# Fitting an antibody Fv to a SnoaL-like domain

A proline, flanked by leucine and asparagine in a loop, marks this site on a SnoaL-like domain-containing protein from Paenibacillaceae. Both chains of the starting Fv, heavy (HC) and light (LC), meet that loop, while CDR-L1 reaches across the neighbouring strands. Every structure and outcome here is a computational prediction, and binding was never measured.

Target sequence: MMSREMKDMIDSYVQAYNTFDIEGMMSFLHDDITFRNIAGGEITTQTQGIQQFRELAQQSAAMFAVRCQTITGYNMSDNCIEVGITYTGTFAVDLPNGYKSGERLELTGTSKFKIADDKIILIEDYS

Starting Fv: VH: QVQLQQSGAELVRPGTSVKVSCKASGYNFTKSFIEWIKQRPGQGLEWIGVIFPGNGKANYNEKFRVKATLTADKSSSTAYMQLSSLTSDDSAVYFCARGAGDYWGQGTLVTVSA VL: DIVMTQAAPSVPVTPGESVSISCRSSKSLSKFYEPSEIFWFLQRPGQSPQVLIYRHSKRASGVPDRFSGSGSGTAFTLRISRVEAEDVGVYYCMQVTMIFGTFGSGTRLEIK

The predicted pose of the binder on its target:
Amino acid sequence: MMSREMKDMIDSYVQAYNTFDIEGMMSFLHDDITFRNIAGGEITTQTQGIQQFRELAQQSAAMFAVRCQTITGYNMSDNCIEVGITYTGTFAVDLPNGYKSGERLELTGTSKFKIADDKIILIEDYS
Amino acid sequence: QVQLQQSGAELVRPGTSVKVSCKASGYNFTKSFIEWIKQRPGQGLEWIGVIFPGNGKANYNEKFRVKATLTADKSSSTAYMQLSSLTSDDSAVYFCARGAGDYWGQGTLVTVSA
Amino acid sequence: DIVMTQAAPSVPVTPGESVSISCRSSKSLSKFYEPSEIFWFLQRPGQSPQVLIYRHSKRASGVPDRFSGSGSGTAFTLRISRVEAEDVGVYYCMQVTMIFGTFGSGTRLEIK
Repeated sequence: MMSREMKDMIDSYVQAYNTFDIEGMMSFLHDDITFRNIAGGEITTQTQGIQQFRELAQQSAAMFAVRCQTITGYNMSDNCIEVGITYTGTFAVDLPNGYKSGERLELTGTSKFKIADDKIILIEDYS
Repeated sequence: QVQLQQSGAELVRPGTSVKVSCKASGYNFTKSFIEWIKQRPGQGLEWIGVIFPGNGKANYNEKFRVKATLTADKSSSTAYMQLSSLTSDDSAVYFCARGAGDYWGQGTLVTVSA
Repeated sequence: DIVMTQAAPSVPVTPGESVSISCRSSKSLSKFYEPSEIFWFLQRPGQSPQVLIYRHSKRASGVPDRFSGSGSGTAFTLRISRVEAEDVGVYYCMQVTMIFGTFGSGTRLEIK
């Protein structure tokens, strides 16, 4: 897959995320997708396969009224894309961790994507 | 005023099931999580799991994944916890709490045995 | 899977004095994407637990300012100044994510 096609795929995936389009997000994913959330150097969440990732994505989407990932830069290599991400979100619900509906979250981080068979097969979110 | 009212004490036999209720009032039931907590006599608190009544999705402590089933009924603003295949180790007080732990039910004593 | 440890099972105190109750997590708490927060609860004899501190250091409604929470990384502290007889009970720390929680083992506050 050409570098421009990979960039366009990642941009489209993020747009689907930002618009709460869960099946739009899934359409870019390999059936064997691995997802990892890594915080402070440790895996805090991991899924294997598209069904587990869909369930995680649905749960996460239900917690936000507004969410937006903005890509701040790309570092591309053979079938691998690393992006800087600015994340903003507003909670739709009161959460067990004490965050309230209407509270805003702002974060920065990076995401790593790997491509196989013209689909995203790995997502790792680092913060 | 936020209130969580739990069902009364249960005396049950081993190998059966029991269902504890937690009726919520004074807030929007579908916009906040309900947690469940176990406490055996003289013991500390154990987190069982949580349910979001807005979508019915539950998440469990792995220790309780097979033992407990969490459900919620939006029309009655009531959360439920069912415990299956009861043994004496399940004898405890069970609490429900609103997700941030700011409101707790009064607890439900479950006694397994004669 | 985070383990929350309260190394002291009990702490004796003389009324009017100050006391600190410690809590450690087995790994650093997440602060991004899935923020994890520390809560402190008091359970008085025969009662349901009540929240004292949420989100590391915020006092819950109605909690006197002699209760304060602090800490970062893996080490967290509840401080109680000018301890009163009504403060007797078991204190629990709790780590809470968006969808999971873990209680510490508890520390009993006892009057000498």

Numbering runs sequentially along each chain, and residues without HC or LC belong to the target. Each mutant is compared with the baseline, the best design up to that point.

## LC F32N

LC F32N leaves predicted binding essentially unchanged. In CDR-L1, the phenylalanine packs against strand residues Leu107 and Ser127, whereas asparagine keeps only Ser127. The Leu107 contact appears dispensable, and the starting design remains the baseline.

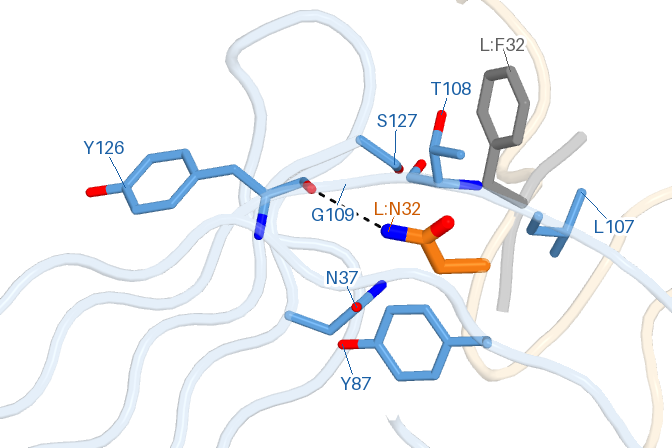
LC F32N near target Leu107 and Ser127, with the old side chain gray, the new one orange and target residues blue. Only one of the repeated predictions is pictured each time, with dashes for its possible hydrogen bonds; the description keeps to bonds found in a majority of the models.

## LC F39R + T97V

With LC F39R + T97V, predicted binding is greatly reduced. Originally LC Phe39 rests on Asn97, and LC Thr97 grazes Pro96 and Asn97. The mutant cannot be placed reliably on the target, so neither mutation can be singled out.

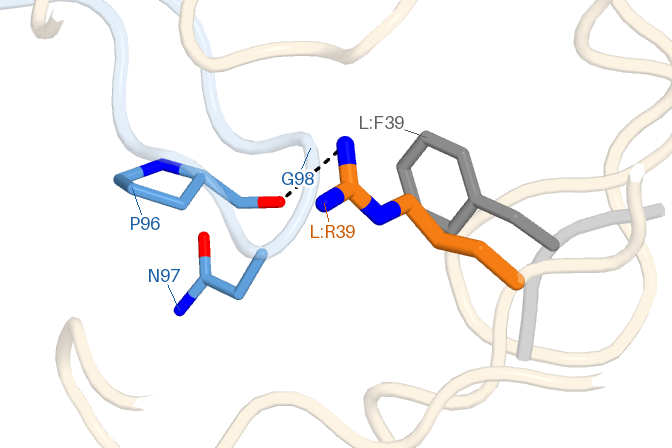
LC F39R beside target Pro96, Asn97 and Gly98.

## LC Y33I

LC Y33I improves predicted binding and becomes the baseline. Tyrosine packs on Tyr87 and Asp125, while isoleucine retains only Tyr87. Further along CDR-L1, LC Lys27 gains a hydrogen bond to the Ile43 backbone and LC Ser28 meets Ala39. The smaller side chain may let the loop settle against the strands.

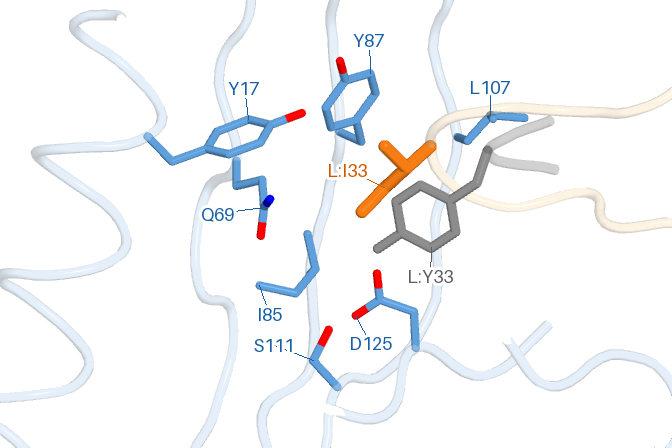
LC Y33I with target Tyr17, Tyr87 and Asp125.

## LC P35L

Predicted binding is improved by LC P35L, which is carried forward. Leucine preserves the backbone hydrogen bond to Asn97 and the packing on Leu105, and trades Tyr99 for Phe91. Its longer reach plausibly suits this hydrophobic patch. HC Ala100 also gains a backbone hydrogen bond with Pro96, although HC Asp102 loses its salt bridge to Lys100.

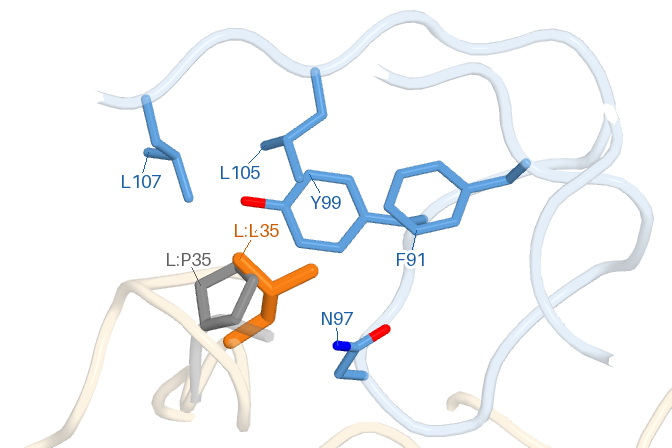
LC P35L among target Phe91, Asn97, Tyr99 and Leu105.

## LC M98F

LC M98F reduces predicted binding and is set aside. Both side chains pack on Met63 and Leu95 from CDR-L3, but the mutant loses the bond between HC Ala100 and Pro96. A rigid ring may fit between the target's helix and loop less easily than flexible methionine.

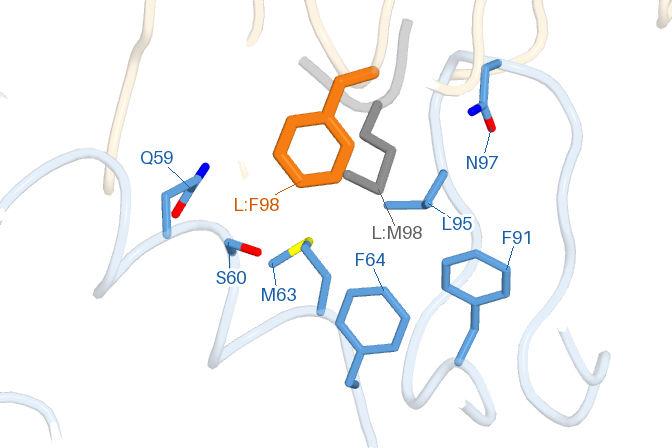
LC M98F with target Met63 and Leu95.

## LC S28D

For LC S28D, predicted binding is reduced. Serine brushes Ala39, Gly40 and Thr44, whereas aspartate finds no stable partner, and the hydrogen bonds to Ile43, Asn37 and Pro96 noted in the baseline give way. Repulsion from nearby Glu42 is a possible cause. The baseline stands.

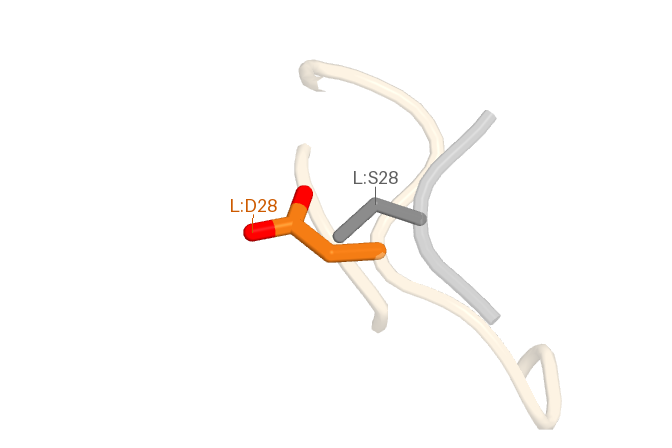
LC S28D with the old binder superimposed on the new pose and no target residue near enough to draw.

## HC K57I + LC M98F

HC K57I + LC M98F reduces predicted binding and is not kept. In CDR-H2, lysine packs on Gln59, and isoleucine adds Gln58 and a backbone hydrogen bond to Gln59. LC Phe98 leaves Leu95 to lie along Leu56, Ser60 and Met63. These helix contacts apparently fail to offset losses that include the Pro96 bond.

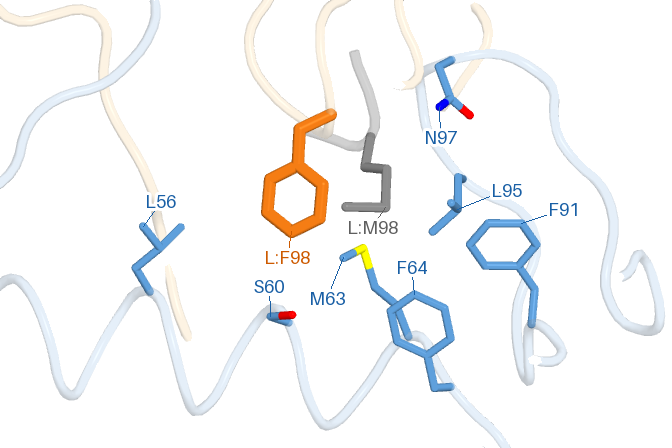
LC M98F in the double mutant, with target Leu56, Ser60, Met63 and Leu95.

## LC S30G + F32W

Predicted binding is improved with LC S30G + F32W, the new baseline. Tryptophan keeps phenylalanine's current packing on Tyr87 and Asp125, exchanges Leu107 for Tyr17, and hydrogen-bonds to Asp125, presumably through its indole NH. Glycine gives up serine's bond to Asn37, but LC Glu34 now bonds there and LC Ser28 bonds to Glu42. Either mutation, or both, could be responsible.

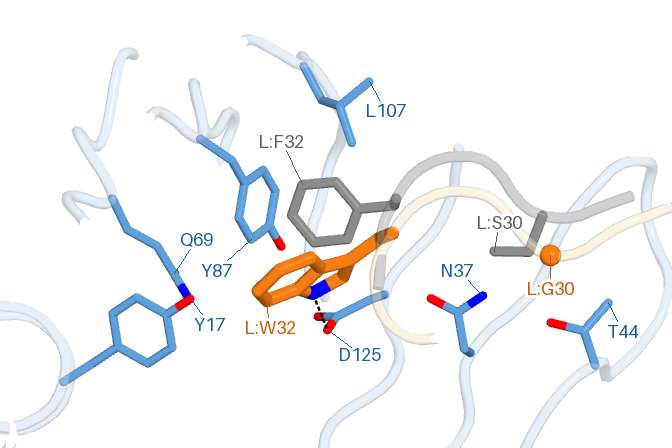
LC S30G + F32W with target Tyr17, Asn37, Tyr87 and Asp125.

## LC M98F

On this baseline, LC M98F greatly reduces predicted binding. The ring retains Met63 but swaps Leu95 for Gln59. The Pro96 bond disappears, as do the distant bonds between LC Ser28 and Glu42, suggesting that the whole Fv shifts. Methionine stays.

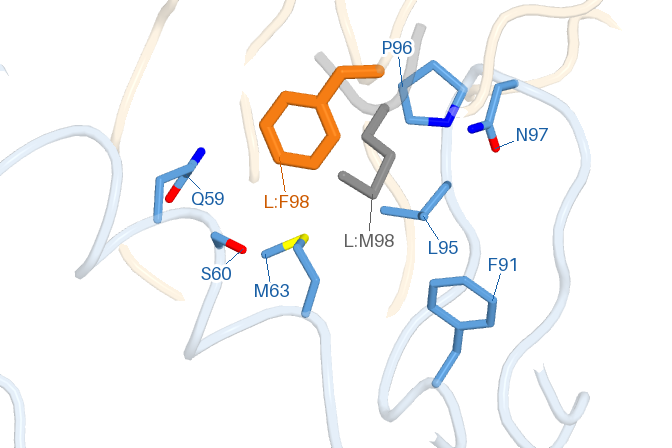
LC M98F with target Gln59, Met63 and Leu95.

## HC F33T

Predicted binding is reduced by HC F33T, so it is dropped. The CDR-H1 phenylalanine spans Met63, Leu95 and Pro96. Threonine packs only on Pro96, though its backbone bonds to Asp94. HC Phe52 takes up Met63 and Leu95, yet HC Ala100 loses its Pro96 bond. Threonine is probably too small for this nonpolar surface.

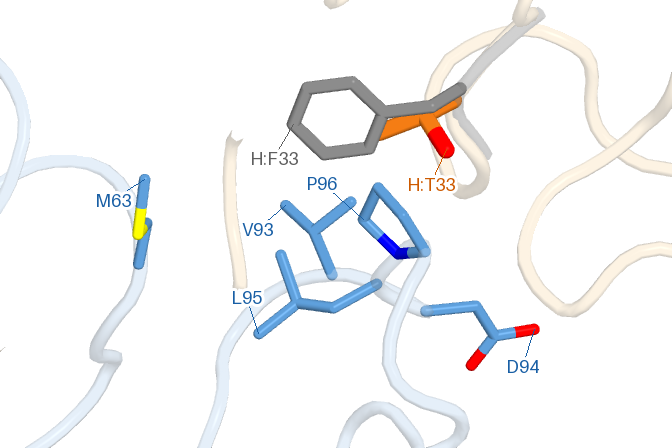
HC F33T with target Met63, Asp94, Leu95 and Pro96.

## HC K57I + LC M98F

Applied to the present baseline, HC K57I + LC M98F greatly reduces predicted binding. Isoleucine engages Gln58 and Gln59, where lysine only skims Gln59. LC Phe98 moves from Leu95 toward Ser60, the Pro96 bond breaks, and LC Trp32 leaves Tyr87. The outcome resembles that of LC M98F alone, and the pair is discarded.

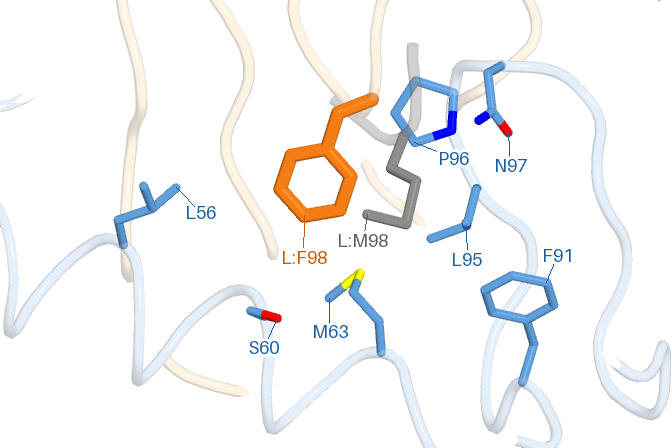
LC M98F in the double mutant, with target Ser60, Met63 and Leu95.

## LC S28G

LC S28G leaves predicted binding about the same and is not adopted. Serine bonds to Glu42 through both backbone and side chain, while glycine only lightly touches Glu42 and Thr44. Those bonds therefore seem to contribute little themselves.

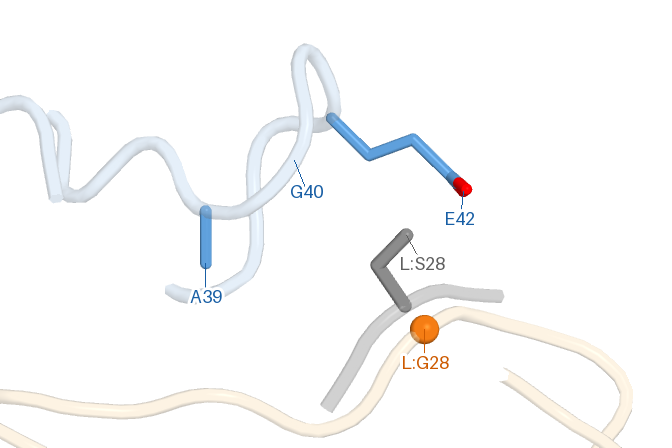
LC S28G near target Ala39, Gly40 and Glu42.

## HC T30A + K57I

With HC T30A + K57I, predicted binding is reduced and the baseline holds. HC position 30 has no lasting target contact before or after, and HC position 57 just grazes Gln59 either way. LC Leu35 loses packing on Tyr99, but the contacts offer no clear explanation.

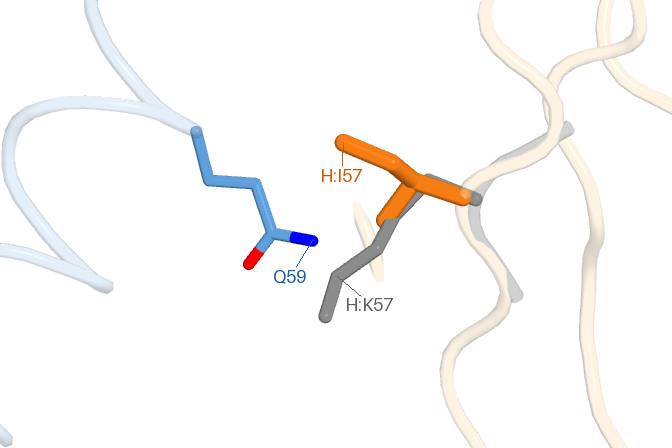
HC K57I beside target Gln59.

## HC G101F

Predicted binding is effectively unchanged by HC G101F. The CDR-H3 glycine makes no consistent contact, and phenylalanine only brushes Pro96. The ring seems tolerated but finds little to bury against, so glycine remains.

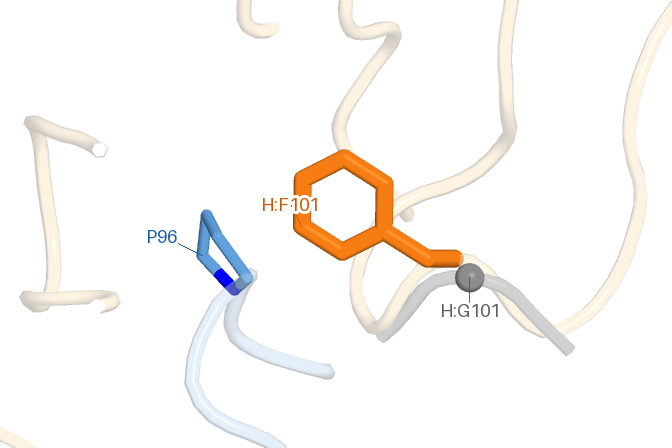
HC G101F beside target Pro96.

## LC G30D

LC G30D greatly reduces predicted binding and is not retained. Glycine lies lightly against Asn37, Ala39 and Thr44. Aspartate bonds to Asn37 and packs on Thr44, but the Glu42 and Pro96 bonds elsewhere are lost. Since serine also bonded to Asn37 from here, the added charge or bulk is the likelier difficulty.

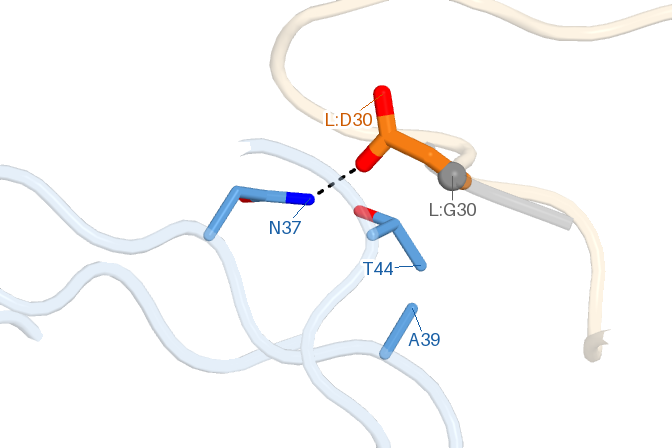
LC G30D with target Asn37, Ala39 and Thr44.

## What this target wants from a binder

The best design carries LC S30G + F32W + Y33I + P35L, all in CDR-L1. Its predicted binding is greatly improved over the start, and its interface is modelled with confidence.

Final Fv: VH: QVQLQQSGAELVRPGTSVKVSCKASGYNFTKSFIEWIKQRPGQGLEWIGVIFPGNGKANYNEKFRVKATLTADKSSSTAYMQLSSLTSDDSAVYFCARGAGDYWGQGTLVTVSA VL: DIVMTQAAPSVPVTPGESVSISCRSSKSLGKWIELSEIFWFLQRPGQSPQVLIYRHSKRASGVPDRFSGSGSGTAFTLRISRVEAEDVGVYYCMQVTMIFGTFGSGTRLEIK

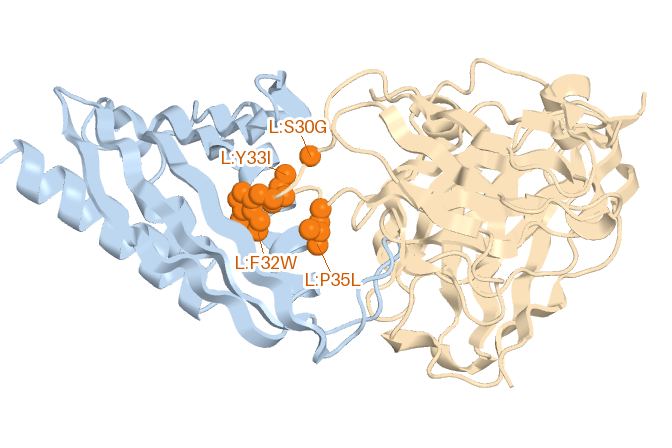
The final complex, with the target pale blue, the binder pale orange and the mutated side chains as orange spheres.

Along CDR-L1, the predictions favor glycine at LC 30 together with tryptophan at LC 32, whose ring lies against Tyr17 and Tyr87 and bonds to Asp125. They favor branched aliphatic side chains at LC 33, which finally rests on Asn37, Thr45 and Leu56, and at LC 35, against Phe91, Tyr99 and Leu105.

Around Met63 and Leu95, they favor an aromatic ring at HC 33 and flexible methionine at LC 98. The backbone bond from HC Ala100 to Pro96 seems worth preserving, since most mutants with reduced predicted binding lose it. The LC Glu34 hydrogen bonds and the LC Arg55 salt bridge to Glu103 also contribute contacts, though neither position was varied.

The predictions disfavor aspartate at LC 28 or 30, phenylalanine at LC 98, threonine at HC 33, and the LC F39R + T97V pair. New local contacts appear to be of little use when they disturb the fit elsewhere.